Client: An asparagine on one helix of my target meets three CDR3 residues of my nanobody at once. The target is an ISXO2-like transposase domain-containing protein from Prevotella amnii.

Target sequence: MIYYYYQNPNSITHKDIIDNKLIKSRFIYSINTYANAVKRVEGHIKYEAWALWKLYRCMFSVRYYAKGTKFENLVEIIIKQVHNKYWKKVKKNNNLSLTQKSFMYFFMSFPQFYKILLFIH

Starting nanobody: EVKLVESGGGLVQPGGSLRLSCAASGSVSKFYFIGWYRQTPGKQRDLVADILSSGDTDYGDSVKGRFTISRDNTKNTVYLQMNSLKPEDTAVYYCYGFYSIDDIYWGQGTQVTVSS

Here is the predicted structure of the unmutated complex.
């Protein structure tokens, strides 16, 4: 991994190392996991905020790793569906900061900047 | 709600063939992914094969070239044709479907045993 990275700097995305199984099992299925977490904590505003933030952060990662793969189009469909389902809850949740909500909005509005959001913790 | 029901498992000699079927109570073309995982005792479930909603297929490395996944949208059924079976293919085979972001379904599993 590190050796391949140093020999191929323009292919530094983890996508060249991460196979389709990993994209499905660790990233795409994780979207389902966090969406279910949002449902389980509904009505608990603080835990709901944490779960919504984690859900969107998961989508940041999945978009990044799916770019240029056979999953790219499906991932964009999933992200749109999740956003449409949960954005109203995001807007209503006062335990999500304005900064967090702005990043979530930016993520949906400007998918071409997908690499920038990987560094948000 | 969607149900997934597997059939076609059994005992087969090495080099033989089996065809698994997974009947879905909903449209198989609407799943993000639908296909098959397998599990041996004490191990994680491994991808065998699946079909994306686009129609693209994916296979586990150990079955590529020997197994073929297909779907019949009119019968809402996914098939796994397993050729050149080996003892290491012995496992419980689960149909699975990622139908929507909230809806992952698993079948009950069907045993495939390849014994010399």
């Amino acid at each position: 991994m590190i050796y391949y990275y140093y020999q191929n700097p323009n292919s530094i995305t983890h996508k060249d190392i991460i196979d389709n199984k990993l994209i499905k099992s660790r990233f795409i299925y994780s979207i389902n996991t966090y969406a279910n977490a949002v449902k389980r904590v509904e009505g608990h505003i603080k835990y709901e905020a944490w779960a919504l933030w984690k859900l969107y952060r998961c989508m940041f990662s999945v978009r990044y790793y799916a770019k240029g793969t056979k999953f790219e189009n499906l991932v964009e469909i999933i992200i749109k569906q999740v956003h449409n389902k949960y954005w109203k809850k995001v807007k209503k949740n006062n335990n999500l900061s304005l900064t967090q909500k702005s990043f979530m909005y930016f993520f949906m509005s400007f998918p071409q900047f997908y690499k920038i959001l990987l560094f948000i913790h | 709600e969607v149900k997934l029901v597997e059939s076609g498992g059994g005992l087969v000699q090495p080099g033989g063939s089996l065809r698994l079927s997974c009947a879905a109570s909903g449209s198989v073309s609407k799943f993000y992914f639908i296909g098959w995982y397998r599990q041996t005792p004490g191990k994680q479930r491994d991808l065998v094969a699946d079909i994306l909603s686009s129609g693209d297929t994916d296979y586990g490395d150990s079955v590529k070239g020997r197994f073929t996944i297909s779907r019949d949208n009119t019968k809402n059924t996914v098939y796994l044709q397993m050729n050149s079976l080996k003892p290491e293919d012995t496992a419980v085979y689960y149909c699975y479907g990622f139908y929507s972001i909230d809806d992952i379904y698993w079948g009950q599993g069907t045993q495939v045993t390849v014994s010399s």

Consultant: That is the target's N32, numbering each chain sequentially rather than by antibody convention. It lies beside a hydrophobic helical surface flanked by lysines. Every structure and outcome here is computed, and none is measured. Each variant is built on and compared with the template, meaning the best design so far.

Client: Does the I101->L variant, in CDR3, bind more tightly than the starting design?

Consultant: No, it is predicted to bind less tightly. I101 rests against the target's I31 and V82 and makes a backbone hydrogen bond to N32. Leucine yields no reliable pose, so a need for isoleucine's branching is only an inference.

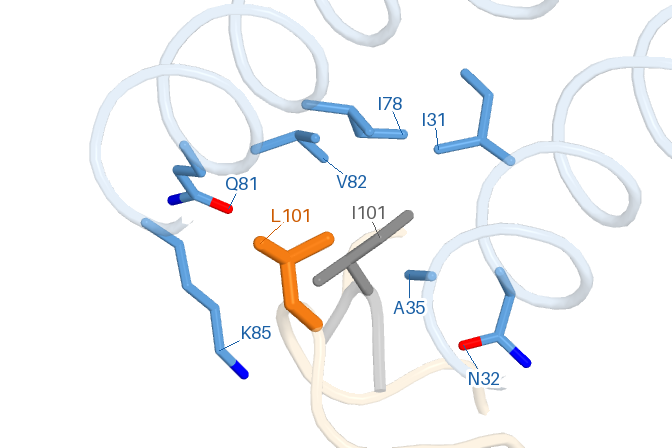
I101->L near target I31, N32 and V82, with the old side chain gray, the new one orange and target residues blue. These views use one predicted model apiece and draw its polar contacts as dashes; the text goes by what most predictions agree on, which may be fewer bonds.

Client: Would D102->E, next door, compromise the binder's hold?

Consultant: Unlikely; the predicted hold tightens, and this becomes the template. D102 has a salt bridge to the target's K85. Glutamate keeps it, adding packing and a salt bridge with K39, a hydrogen bond to Y86, and backbone hydrogen bonds to N32 and N36. The binder's I101 also gains target Q81. The extra methylene probably brings more partners within reach.

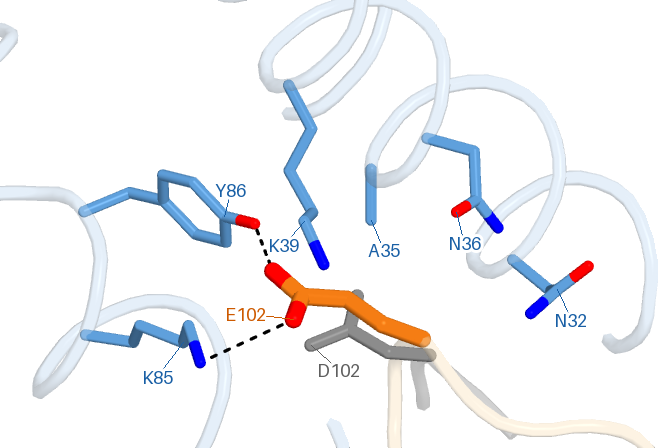
D102->E among target N32, N36, K39, K85 and Y86.

Client: I'm curious whether Y32->H, in CDR1, leaves the target bound more firmly.

Consultant: No, far less firmly in the prediction. The binder's Y32 lies against target L74, I78 and Q81 and hydrogen-bonds to Q81. The histidine variant cannot be placed with confidence; its smaller, more polar ring may cover that patch poorly.

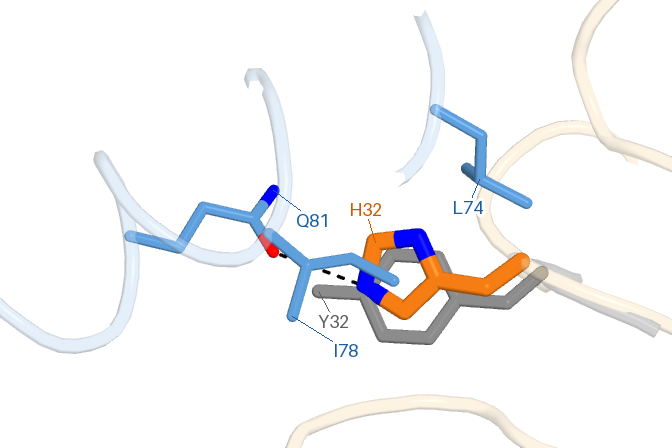
Y32->H beside target L74, I78 and Q81.

Client: Does D58->Q in CDR2, with F98->L in CDR3, sacrifice binding strength?

Consultant: Yes, predicted strength falls sharply, and no dependable pose emerges. D58 pairs with the target's K24 and K70, while F98 sits against its I28, Y29 and N32. A charge and an aromatic ring disappear together, so neither can be singled out.

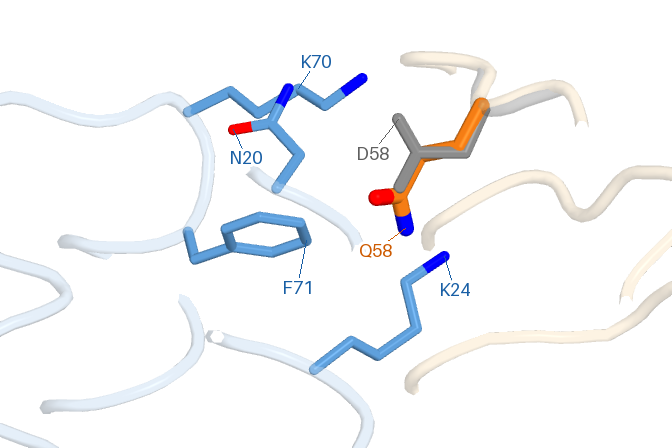
D58->Q, overlaid on the template's pose, near target K24 and K70.

Client: Does the F98->W variant bind more tightly than the template?

Consultant: Yes, far more tightly by prediction, and it is carried forward. Tryptophan retains the target's I28, Y29 and N32 and also reaches I78, so the larger ring seems to span the two helices better. The binder's I101 gains packing against target K85, and E102 against target A35.

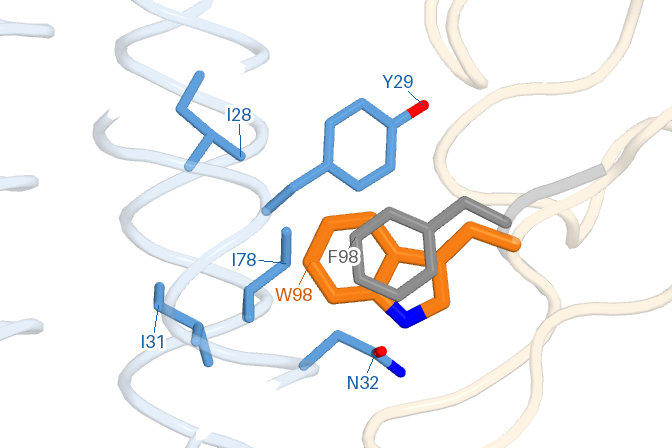
F98->W among target I28, Y29, N32 and I78.

Client: With W98 in place, would I101->L compromise the hold?

Consultant: Yes, the modelled hold weakens greatly. Leucine keeps isoleucine's contacts with target Q81, V82 and K85 but loses the backbone hydrogen bond to N32. The binder's E102 also loses its backbone bonds to target N32 and N36. Although binder W98 and D103 now hydrogen-bond to N32, the altered branching appears to unsettle the loop.

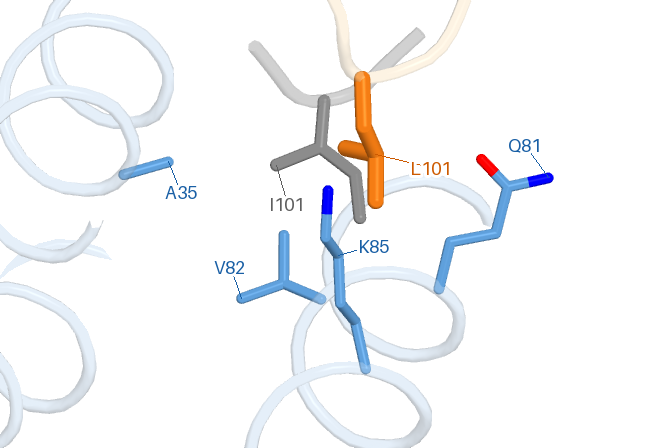
I101->L beside target Q81, V82 and K85.

Client: Does T57->V, in CDR2, leave the target bound more firmly?

Consultant: No, about as firmly in the prediction, so the template keeps T57. Both residues make a backbone hydrogen bond to the target's K70, which presumably needs no help from threonine's hydroxyl.

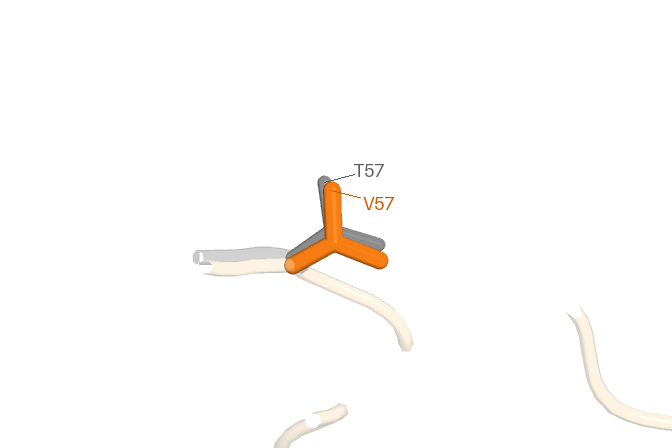
T57->V, with no target residue close enough to draw.

Client: Does Y32->E, together with Y96->V in CDR3, sacrifice strength?

Consultant: Yes, the expected loss is large, with no trustworthy pose. In the template, Y32 covers target L74, I78 and Q81, and Y96 packs against and hydrogen-bonds to target Y29. A carboxylate on a greasy patch could be costly, but the two effects are not separated.

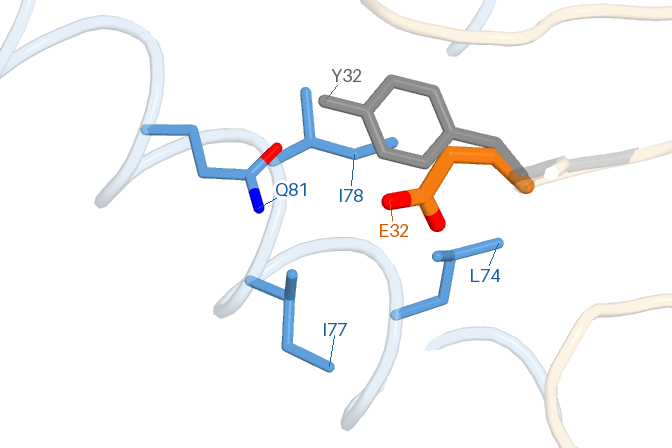
Y32->E, overlaid on the template's pose, near target L74, I78 and Q81.

Client: Does the E102->M variant bind more tightly?

Consultant: No, less tightly, as modelled. Methionine still touches the target's A35, N36 and K39, but the K85 salt bridge and the hydrogen bonds to Y86, N32 and N36 are gone. This polar corner apparently wants charge as well as length.

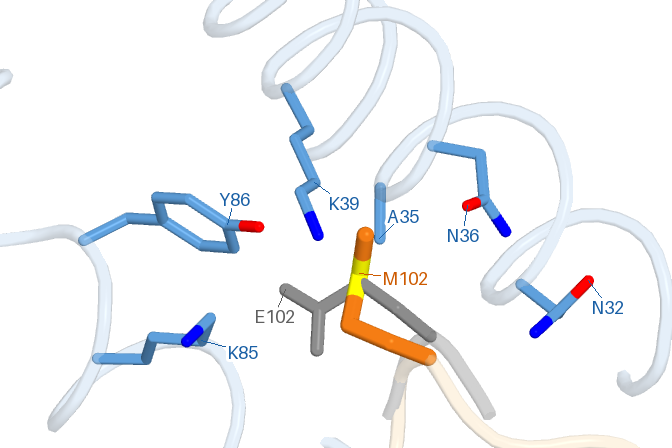
E102->M among target N36, K39, K85 and Y86.

Client: Would Y32->L loosen the hold?

Consultant: Yes, severely, according to the prediction. Leucine keeps the target's L74 and I78 but loses both packing and hydrogen bonding with Q81. The binder's Y96 also lets go of target Y29, and W98 of target I78. Binder I101 gains some packing, yet hydrophobicity alone seems insufficient at position 32.

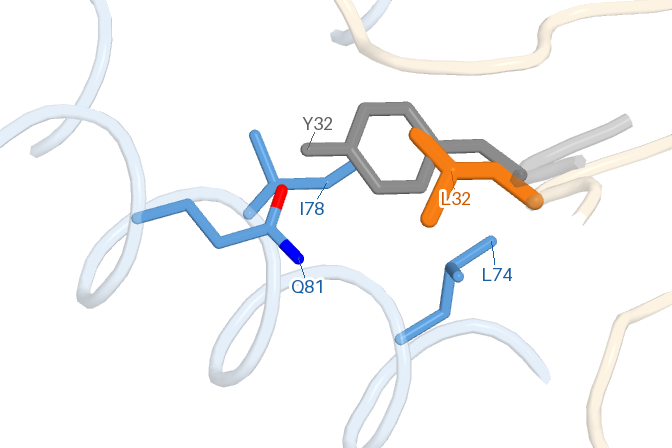
Y32->L beside target L74, I78 and Q81.

Client: I wonder whether I104->P, in CDR3, gives a firmer grip.

Consultant: No, the computed grip is much weaker. I104 leans on the target's Y29 and N32, whereas proline makes no lasting contact. The binder's I101 and E102 lose packing too, suggesting that proline's constrained backbone distorts the loop.

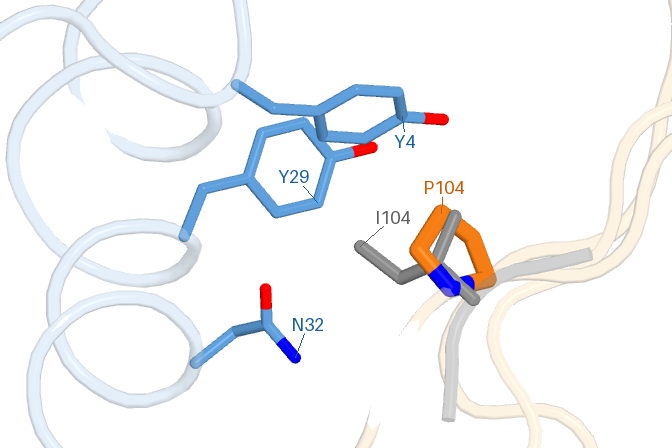
I104->P near target Y4, Y29 and N32.

Client: Does Y96->L sacrifice binding strength?

Consultant: No, predicted strength is roughly preserved, and the template stays as it is. Leucine only grazes the target's Y29, giving up tyrosine's packing and hydrogen bond. That contact looks attractive but apparently contributes little.

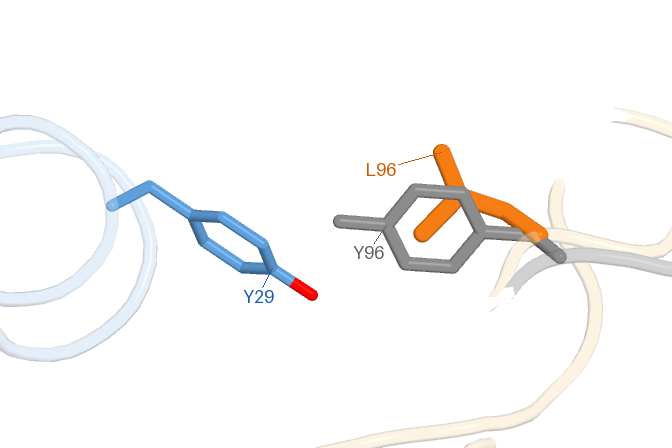
Y96->L beside target Y29.

Client: Does the variant with Y32->I and W98->F bind more tightly?

Consultant: No, it is predicted to bind far less tightly and has no reliable pose. It removes the tyrosine that bonds to target Q81 and the tryptophan that reaches target I78. Phenylalanine is already the poorer choice at 98, so isoleucine's share is unclear.

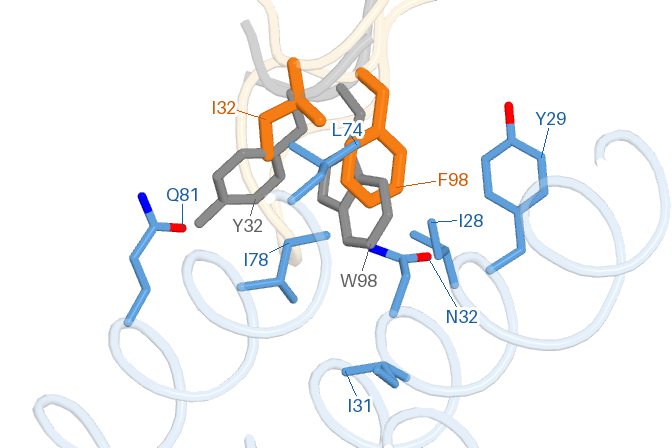
Y32->I and W98->F near target I28, N32, I78 and Q81.

Client: Would Y32->M with W98->F compromise the hold?

Consultant: Yes, the expected hold drops steeply, again without a credible pose. Methionine is flexible but offers target L74, I78 and Q81 neither ring nor hydroxyl, while the ring at 98 shrinks. Both mutations may contribute.

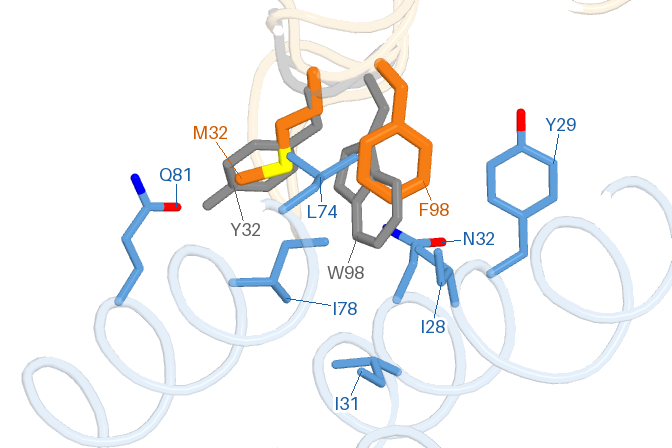
Y32->M and W98->F near target I28, L74, I78 and Q81.

Client: Do F33->Y in CDR1 and D50->Q in CDR2 leave the target bound more firmly?

Consultant: No, far less firmly, as computed. Y33 keeps phenylalanine's contacts with target I28, Y29, F71 and L74 but loses K24. Q50 trades a salt bridge with K24 for a hydrogen bond to target S25, and the binder's D58 loses its K24 bridge too. Abandoning that lysine is a plausible cause, though neither mutation is isolated.

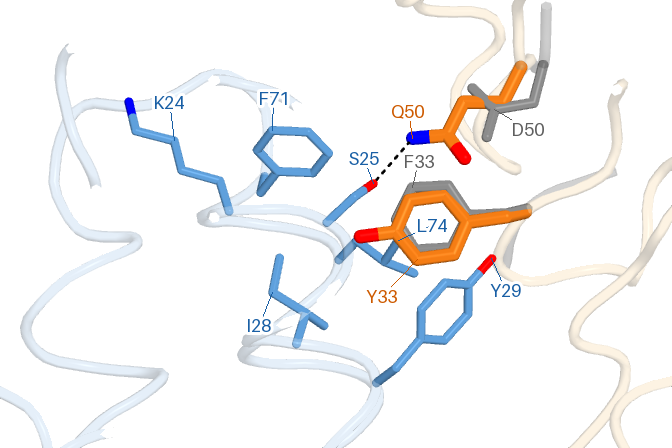
F33->Y and D50->Q near target K24, S25 and F71.

Client: Does D50->Y alone sacrifice strength?

Consultant: Yes, a great deal of predicted strength. Tyrosine cannot replace aspartate's salt bridge to the target's K24. With no dependable pose, lost charge and added bulk both remain possible explanations.

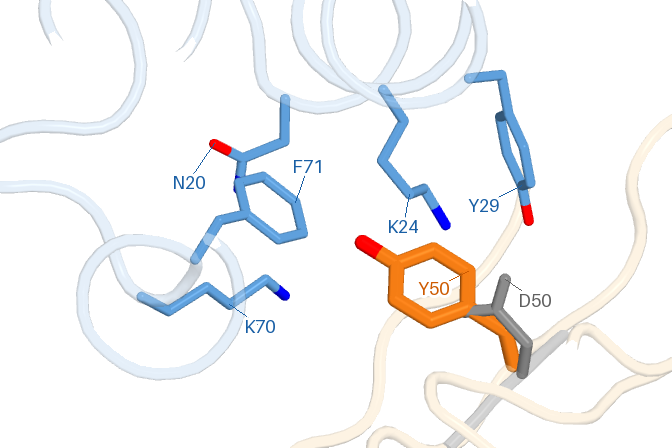
D50->Y, overlaid on the template's pose, near target K24 and F71.

Client: Does the Y32->W variant bind more tightly?

Consultant: No, much less tightly in the prediction. Tryptophan still covers target L74, I78 and Q81 but lacks the Q81 hydrogen bond. The binder's Y96, W98 and I101 lose packing with target Y29, I78 and Q81 respectively, so the bulkier ring may nudge CDR3 out of place.

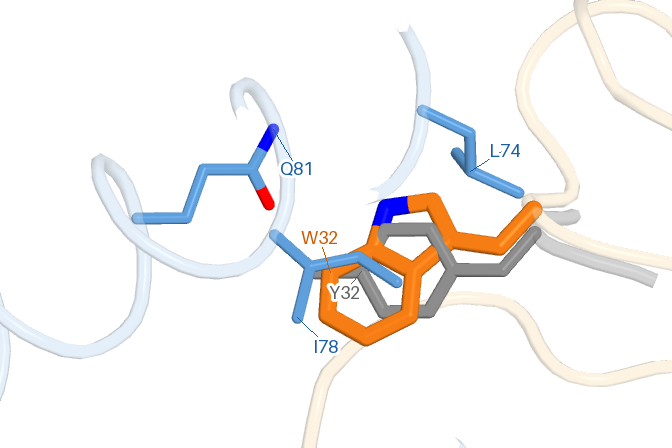
Y32->W beside target L74, I78 and Q81.

Client: Would S53->L in CDR2, with Y96->N, compromise the hold?

Consultant: Unlikely; the modelled hold tightens, and both enter the template. S53 scarcely reaches the target's L74, whereas leucine settles against L74 and I77. N96 gives up tyrosine's packing and hydrogen bond, merely brushing target Y29. The added hydrophobic contact is the likelier source of the gain, though neither mutation appears alone.

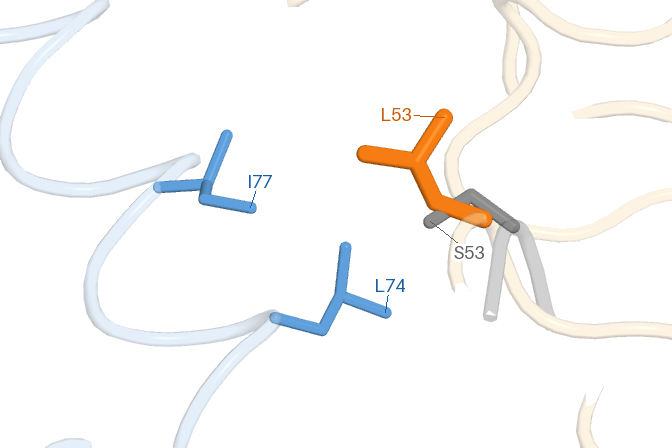
S53->L beside target L74 and I77.

Client: On this template, does I101->L leave the target bound more firmly?

Consultant: No, far less firmly by prediction. Leucine retains target Q81, V82 and K85, but the backbone hydrogen bond moves from N32 to K39. Binder L52 loses target L74, and E102 its packing against target N36. Isoleucine's branch near the backbone may hold the loop in a better shape.

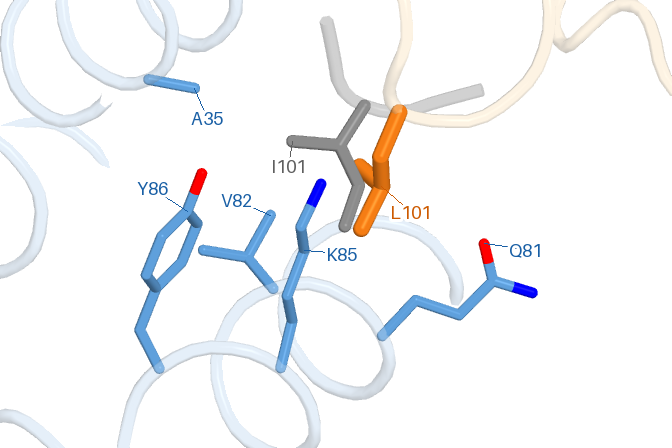
I101->L near target Q81, V82, K85 and Y86.

Client: Which design is best overall?

Consultant: The one carrying S53->L, Y96->N, F98->W and D102->E. It is predicted to bind far better than the start, with a confidently modelled interface.

Final sequence: EVKLVESGGGLVQPGGSLRLSCAASGSVSKFYFIGWYRQTPGKQRDLVADILLSGDTDYGDSVKGRFTISRDNTKNTVYLQMNSLKPEDTAVYYCNGWYSIEDIYWGQGTQVTVSS

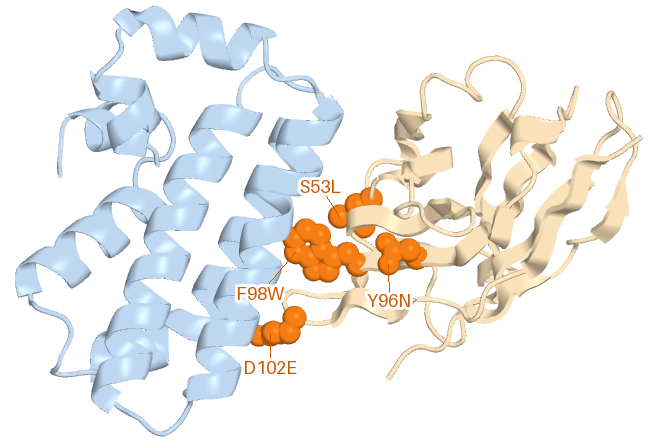
The final complex, with the target pale blue, the binder pale orange and the mutated side chains as orange spheres.

Client: What does this target want from a binder?

Consultant: The predictions favor an aromatic center: tryptophan at 98 spanning target I28 to I78, and tyrosine at 32 covering target L74 and I78 while bonding to Q81. The binder's F33, L52 and L53 extend that cover over target F71, L74 and I77. Around the target's N32, they favor isoleucines at 101 and 104.

At the edges, they favor acids facing lysines: the longer E102 for target K85, D50 for K24, and possibly D58 for K70. Framework D61 also pairs with target K21, though no variant probes it. Binder positions 57 and 96 appear tolerant. The predictions argue against leucine at 101, proline at 104, replacing Y32, shrinking W98, and removing the charge at 50 or 102.